The surface covered by this nanobody, on a response regulatory domain-containing protein, combined strand residues with neighbouring loops and helices. Part of it was hydrophobic, and much of the rest was lined with aspartates and glutamates. All structures and binding changes described here were computed, and none was observed in an experiment.

Target sequence: MKRKSHILAVDDEPIIGESIAFLLEAPHRKVVVASDGQQALALAAKEKFDIVITDHRMPRSGGLELVKKLRQRNYNGKIVILSAYLSPENIGTYEELAVDEVVGKPFDSTELRDIIADLEEEIDEAI

Starting nanobody sequence: EVQLVESGGGLVQAGGSLRLSCAASGSISRSKFQRWYRQAPGKQRELVASITRSGLLIYVDSVKGRFTISRDNAENTLYLQMNSLKPEDTAVYYCWDVRRGGSREKYWGQGTQVTVSS

Predicted starting complex, target first:
Amino acid sequence: MKRKSHILAVDDEPIIGESIAFLLEAPHRKVVVASDGQQALALAAKEKFDIVITDHRMPRSGGLELVKKLRQRNYNGKIVILSAYLSPENIGTYEELAVDEVVGKPFDSTELRDIIADLEEEIDEAI
Amino acid sequence: EVQLVESGGGLVQAGGSLRLSCAASGSISRSKFQRWYRQAPGKQRELVASITRSGLLIYVDSVKGRFTISRDNAENTLYLQMNSLKPEDTAVYYCWDVRRGGSREKYWGQGTQVTVSS
Repeated sequence: MKRKSHILAVDDEPIIGESIAFLLEAPHRKVVVASDGQQALALAAKEKFDIVITDHRMPRSGGLELVKKLRQRNYNGKIVILSAYLSPENIGTYEELAVDEVVGKPFDSTELRDIIADLEEEIDEAI
Repeated sequence: EVQLVESGGGLVQAGGSLRLSCAASGSISRSKFQRWYRQAPGKQRELVASITRSGLLIYVDSVKGRFTISRDNAENTLYLQMNSLKPEDTAVYYCWDVRRGGSREKYWGQGTQVTVSS
């Protein structure tokens, strides 16, 4: 029996957030979109998410700051970063924060779907 | 468990090229991040290049345009093509891999010496 997968997609560009939600739409998934890190943190406080997908570069507070706060608040689920570029320092910090995947922008829709499916399998195996 | 074995190091004159290989036991398609590090005598180990599962490439500034990280999933091998080598590239080079899964196990190779003479 497949467990419902709760996914939070965070991107300050509404068209990208909506594209991710459309891309990942499936009967076993609930995809919620947030437009910034503050909204994402508020949503994560109200619901348990299995996977958070966040843009690295966002105005005022980027994906790195969001991931730090999520881990500080004991979010233990999967994290996927979307980025066109990461510095060596950024990738090191994300690894220390136990980020699960980094996906280049622009991304292949099939690749993102496959990555999410693999993470869902990892979650199921841990049960 | 993953074992990583580097090869391809050696002595080369400045301006020359080397290609490092890192053979992995087990499929590298299950890797989250793969990297090359280097450690010069008396210095701390430093990142050289990284490749993500999706193929995003990250390089430190000192090697951009000269080094290329790549991989071959069918061969379970990570590569570092090093061109226009300089004496300051002299170091032991290590491959590094972290695997998918809950444990997030990190694996290091044993290292291969690269020596660039002036």

At the start, the binder's F33, L56 and I58 lay over a hydrophobic patch formed by target L86, P88, I91 and V102, while several lysines and arginines paired with nearby acids. Each round altered the template, meaning the best design up to that point.

In round 1, the variant with R53K in CDR2 was predicted to bind less tightly than the template. The arginine had formed salt bridges with target E101 and D118 and rested against I115. Lysine kept the charge, but its shorter reach and smaller charged group may have spanned those acids poorly. The variant could not be placed reliably on the target and was dropped.

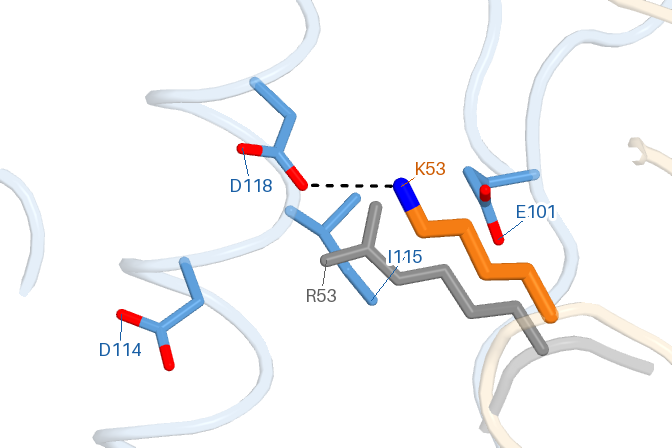
Binder R53K is shown near target E101, I115 and D118, with the old side chain gray, the new one orange and target residues blue. In every panel, a dashed line is a polar contact in that particular model; some don't hold up in repeat predictions, and the text doesn't count them.

The short version for S54W, in round 2, was likely worse binding. This CDR2 serine had hydrogen-bonded to the backbone of target V102 and G104 and touched V103. Tryptophan removed the hydroxyl and probably crowded the strand, although no dependable structure emerged to confirm it. Serine stayed.

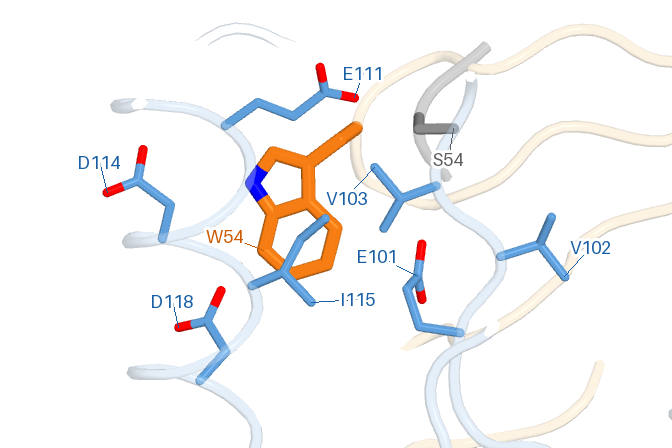
Binder S54W is shown beside target E101, V102, V103 and I115.

Relative to the template, K32E+I58L made the modelled interaction weaker in round 3. K32 in CDR1 had formed a salt bridge with target D100, and I58 in CDR2 had covered target L86 and P88. A charge reversal beside an aspartate was a plausible cause, but the binding geometry was uncertain and the leucine could have contributed. Neither was kept.

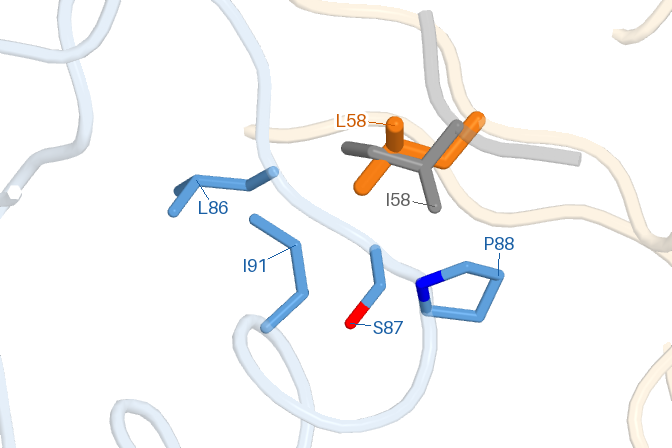
Binder I58L is shown with target L86, S87, P88 and I91.

For predicted binding, F33N+I58Y in round 4 was detrimental. F33 in CDR1 had sat against target I91 and V102, nonpolar partners ill suited to asparagine, while tyrosine added bulk where I58 had met target L86 and P88. Either could have done the damage, and the discarded variant had no clear position on the target.

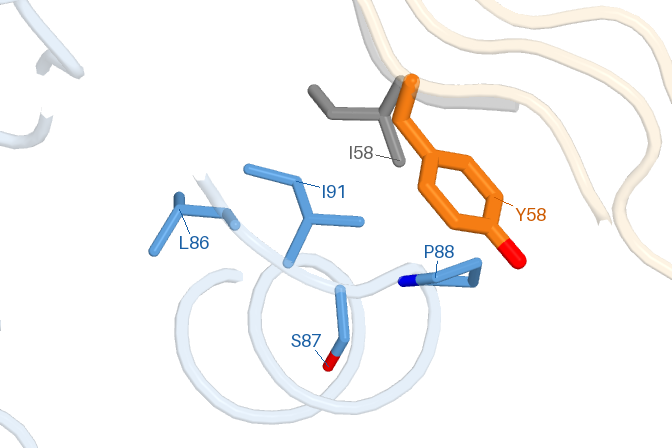
Binder I58Y, overlaid on the earlier design's pose, is shown near target L86, P88 and I91.

In round 5, the model indicated that F33W strengthened the interface. Tryptophan preserved the contacts with target I91 and V102 and also reached E95. The larger ring presumably covered more of the surface between helix and strand while keeping the position aromatic. This variant became the template.

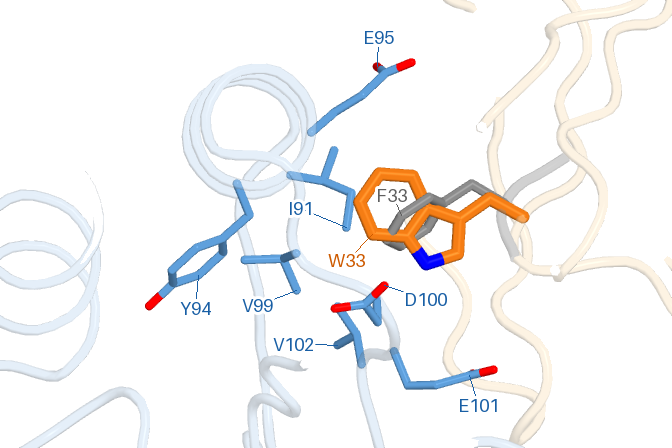
Binder F33W is shown among target I91, Y94, E95, V99 and V102.

R100L in the binder's CDR3, tried in round 6, was expected to lower affinity. The arginine had made a salt bridge with target D118, which leucine could not replace. Losing that charge pair was the likely cost, though the variant's placement was unresolved. R100 was retained.

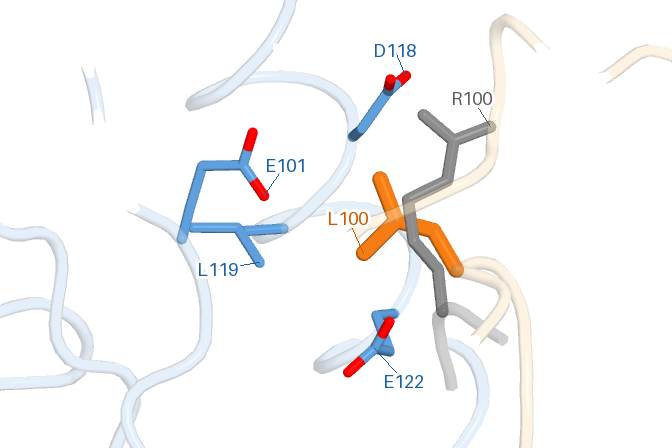
Binder R100L is shown near target D118, L119 and E122.

Round 7's R53Y variant was computed to bind far less tightly than the template and was set aside. Here R53 lay against target I115 and formed salt bridges with E101 and D118. A neutral ring could not supply those bridges, on which this template may have depended, and the model found no convincing way to dock the variant.

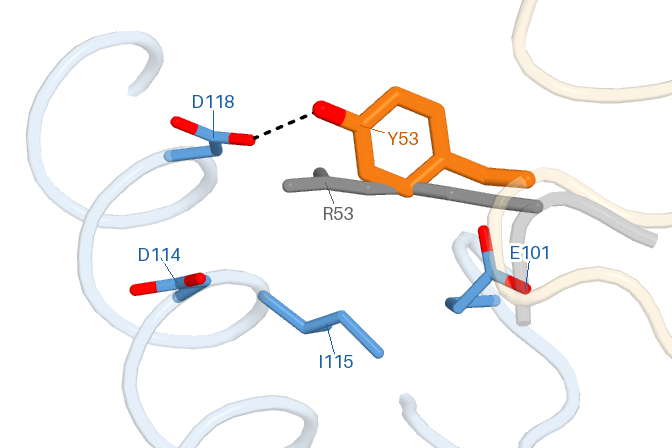
Binder R53Y is shown with target E101, D114, I115 and D118.

For V98Y+G102A in round 8, the forecast was little or no change in binding. Neither CDR3 position had touched the target consistently. The tyrosine now met target D100 and the alanine grazed A126. Elsewhere, binder W33 reached target Y94, and binder K32 paired with target E122 but approached the like-charged K78. The extra contacts brought no clear advantage, so the template stood.

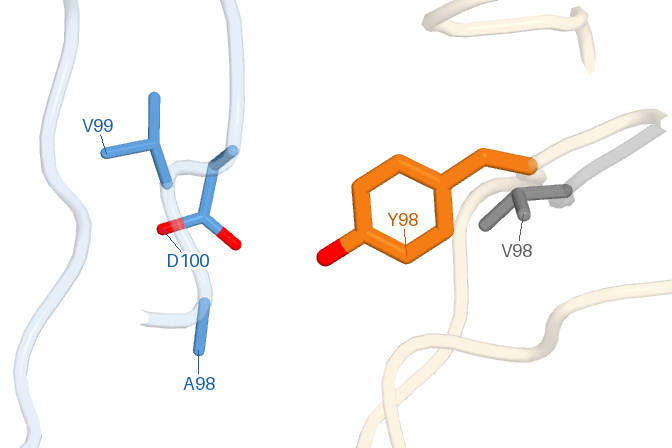
Binder V98Y is shown beside target A98, V99 and D100.

Compared with the template, S54E+R100S made the predicted interaction far weaker in round 9. The pair removed both the serine that bonded to the target's strand backbone and the arginine that paired with target D118. It also made the binder more negative against an acidic surface, which may explain the size of the loss. The rejected variant gave no trustworthy structure, and the effects could not be separated.

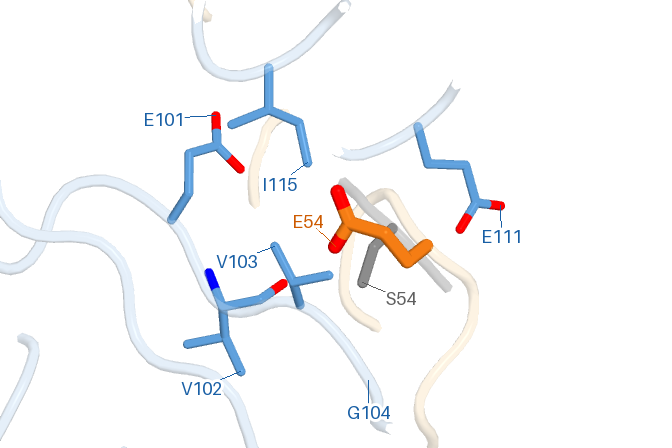
Binder S54E is shown near target E101, V102, V103 and G104.

In round 10, L56F+I58V in CDR2 was beneficial for modelled binding. L56 had touched target L86 and G104, and phenylalanine added Y85 and V102. I58 had touched only target P88 in this template, whereas valine met I91 as well. A larger ring beside a smaller branched residue seemed to fit the hydrophobic patch better, though neither could be credited alone.

Other contacts shifted too. Binder K32 lost its packing against target D100 and paired with E122, close to K78. Binder R35 exchanged its salt bridge with target E95 for simple packing, and binder R53 left target I115. Both substitutions were carried forward.

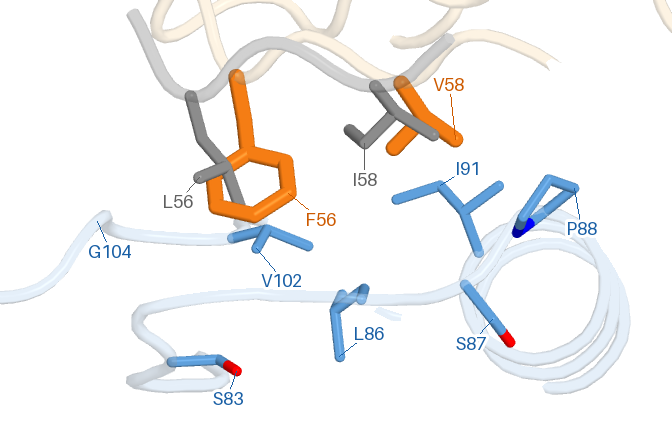
Binder L56F+I58V is shown with target L86, P88, I91, V102 and G104.

According to the model, R35F in round 11 left the interface about as strong as before. The CDR1 arginine had hydrogen-bonded to the backbone of target I91 and leaned on E95, and phenylalanine lay against both. Binder K32 moved away from target K78, while binder R104 lost a hydrogen bond to the backbone of target V99. Gains and losses apparently balanced, and R35 stayed.

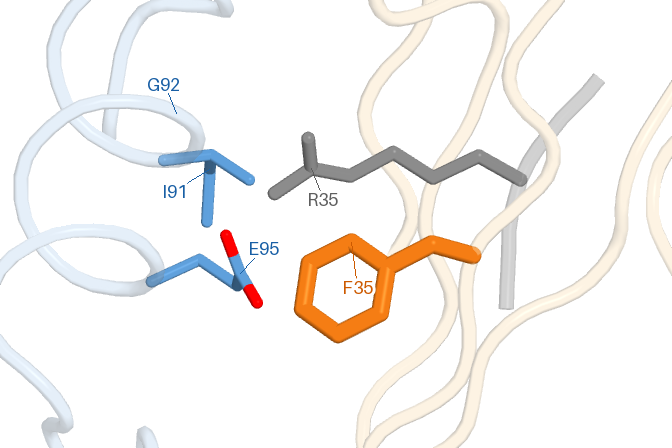
Binder R35F is shown beside target I91, G92 and E95.

K32L+S54E, in round 12, was expected to reduce affinity. Leucine gave up the salt bridge between K32 and target E122 and found no lasting contact, though it also removed a positive charge near target K78. S54 had hydrogen-bonded to target E101 and the V102 backbone. Glutamate instead pressed against target E101 and I115, with its charge close to E101 and D118. Lost attraction and new repulsion could both have mattered, and the pair was dropped.

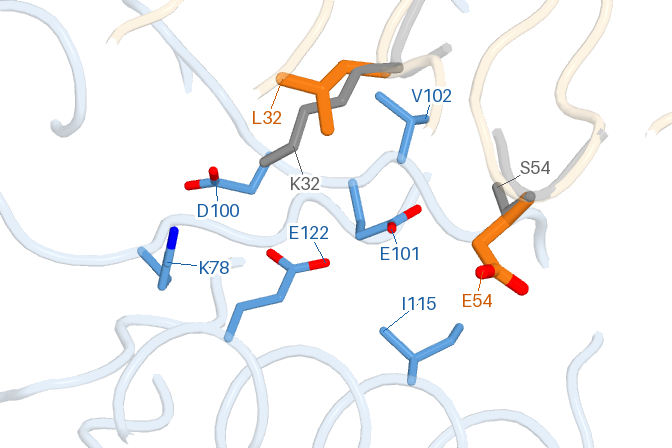
Binder K32L+S54E is shown with target K78, D100, E101, I115 and E122.

Round 13 returned to R53Y, and this time the complex was predicted to hold together more tightly than the template's. By now R53 retained only its salt bridge with target E101. Tyrosine merely brushed that residue, but binder S54 settled against it, binder R100 gained a salt bridge with target E125, and the backbone of binder G101 hydrogen-bonded to target E122. Arginine had less to lose than in round 7, and its replacement may have let CDR3 engage the acidic helix more fully. Y53 entered the template.

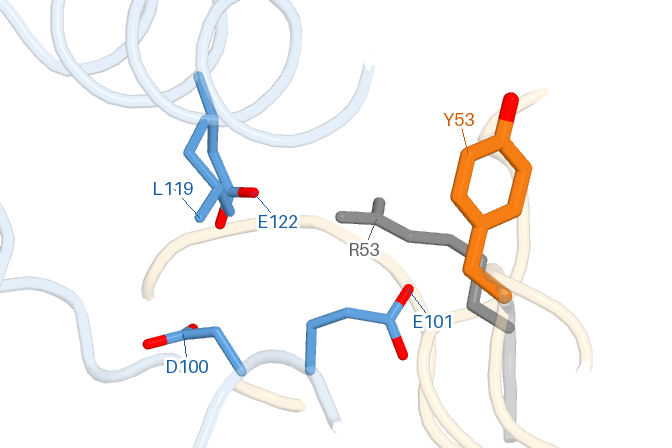
Binder R53Y is shown near target D100, E101, L119 and E122.

The verdict on I28S+Q34M in round 14 was likely better binding, and both were adopted. Neither CDR1 position made a persistent target contact before or after. Binder V58 gained contact with target L86, and binder V98 with target E95. An indirect effect on loop shape was possible, but the contacts did not establish a cause.

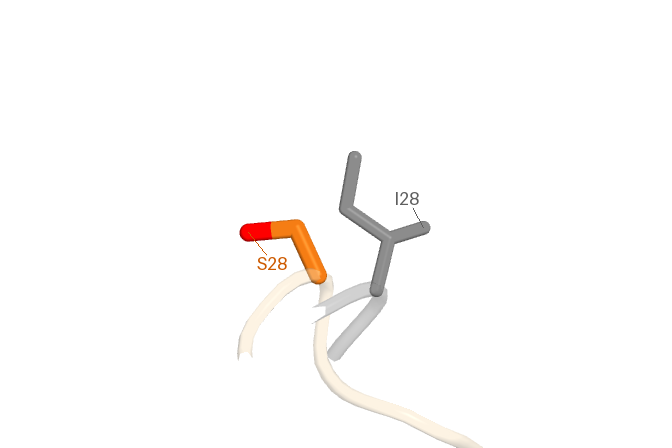
Binder I28S is shown with no target residue close enough to be drawn.

Against the new template, S54P weakened the computed interaction in round 15. Serine had hydrogen-bonded to target E101 through both its backbone and its side chain, and also to the V102 backbone. Proline, lacking a hydroxyl and an amide hydrogen, only rested against target E101, V103 and I115, and binder T52 lost its own bond to E101. New contacts from binder R30, K32 and R104 to target E101, D100 and V99, respectively, apparently failed to compensate. Serine remained.

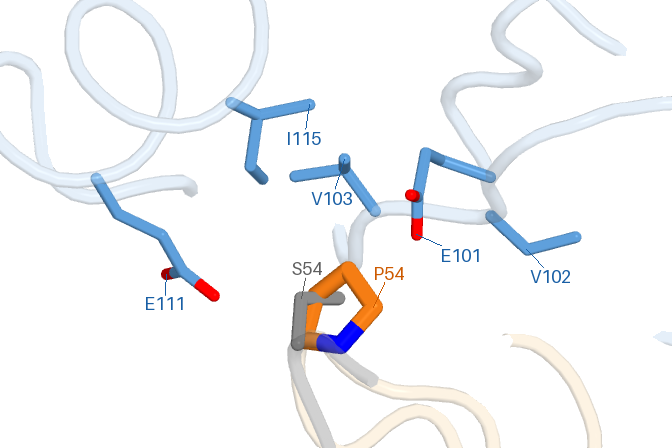
Binder S54P is shown beside target E101, V102, V103 and I115.

V58F, in round 16, was strongly detrimental to predicted binding and was not kept. Valine had nestled among target L86, P88 and I91. A phenyl ring was probably too large for that space, although the variant's orientation was too uncertain to show a clash.

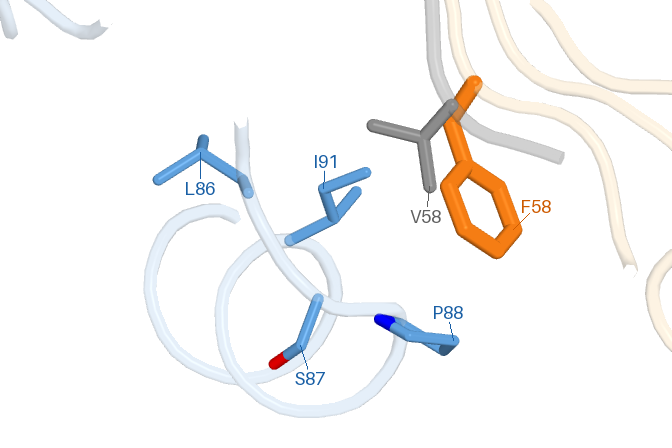
Binder V58F is shown with target L86, S87, P88 and I91.

In round 17, the model indicated that F56L greatly weakened the interface. The phenylalanine had spread across target A84, Y85, L86, I91, V102 and G104, and restoring leucine left no well-defined complex. Leucine had served in earlier templates alongside I58, so this one seemed to have come to rely on the ring's broader coverage. F56 was retained.

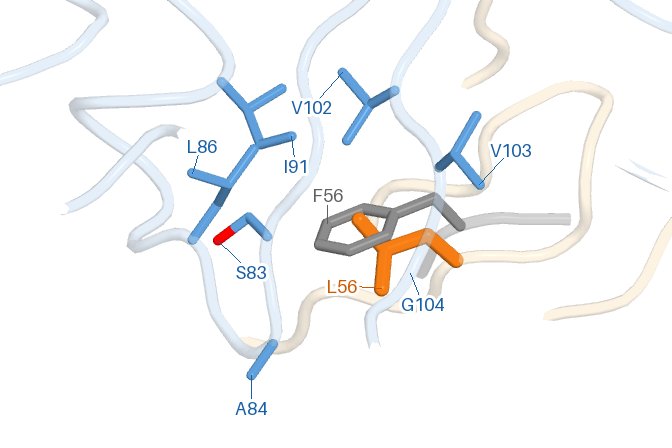
Binder F56L is shown among target A84, L86, I91, V102 and G104.

R35D, in round 18, was expected to lower affinity sharply and was rejected. Arginine's hydrogen bond to the target I91 backbone and its packing against E95 gave way to a negative charge close to E95. Binder K32 also lost its salt bridges with target D100 and E122 as it moved away from K78. Binder W33 gained contact with target D100 and E101, and binder Y53 with E101, apparently to little avail. Since phenylalanine had been tolerated here in an earlier template, repulsion was a likelier cause than the loss of arginine itself.

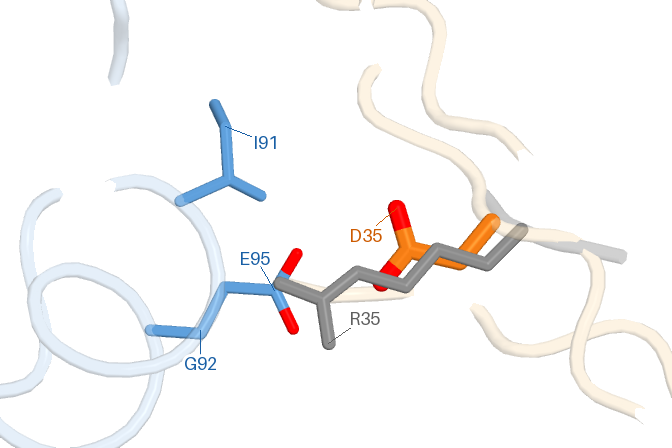
Binder R35D is shown beside target I91, G92 and E95.

The best design was the template from round 14, carrying I28S+F33W+Q34M+R53Y+L56F+I58V. It was predicted to bind far better than the starting nanobody, and its interface was modelled with confidence.

Final sequence: EVQLVESGGGLVQAGGSLRLSCAASGSSSRSKWMRWYRQAPGKQRELVASITYSGFLVYVDSVKGRFTISRDNAENTLYLQMNSLKPEDTAVYYCWDVRRGGSREKYWGQGTQVTVSS

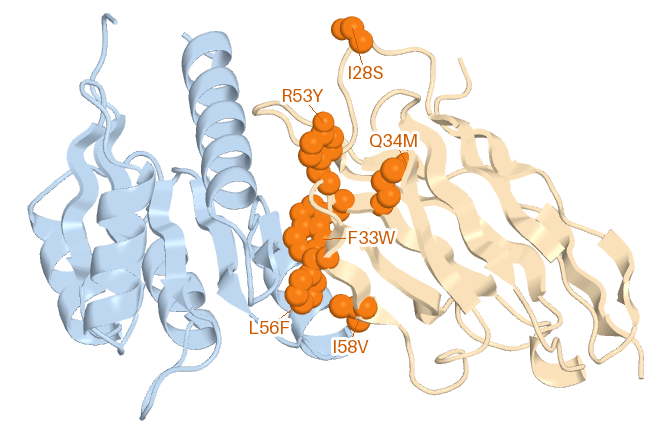
The whole final complex is shown with the target pale blue, the binder pale orange and the side chains that differ from the start as orange spheres.

Overall, the predictions favored a hydrophobic centre with large aromatics at binder positions 33 and 56 and a compact residue at 58. Tryptophan suited target I91, E95 and V99, phenylalanine suited the patch around L86 and V102, and valine fitted beside P88. At binder position 54 they favored serine, small and able to hydrogen-bond to the target's strand. Around this centre, the binder's basic R30, K32, R100, R104 and K106 met the target's acids, while position 35 accepted arginine or phenylalanine.

The predictions argued against acidic residues facing those acids, bulky rings at binder positions 54 and 58, proline at 54, and the loss of R100's charge. Position 53 depended on its surroundings: arginine was preferred while it bridged target E101 and D118, and tyrosine after that role had diminished.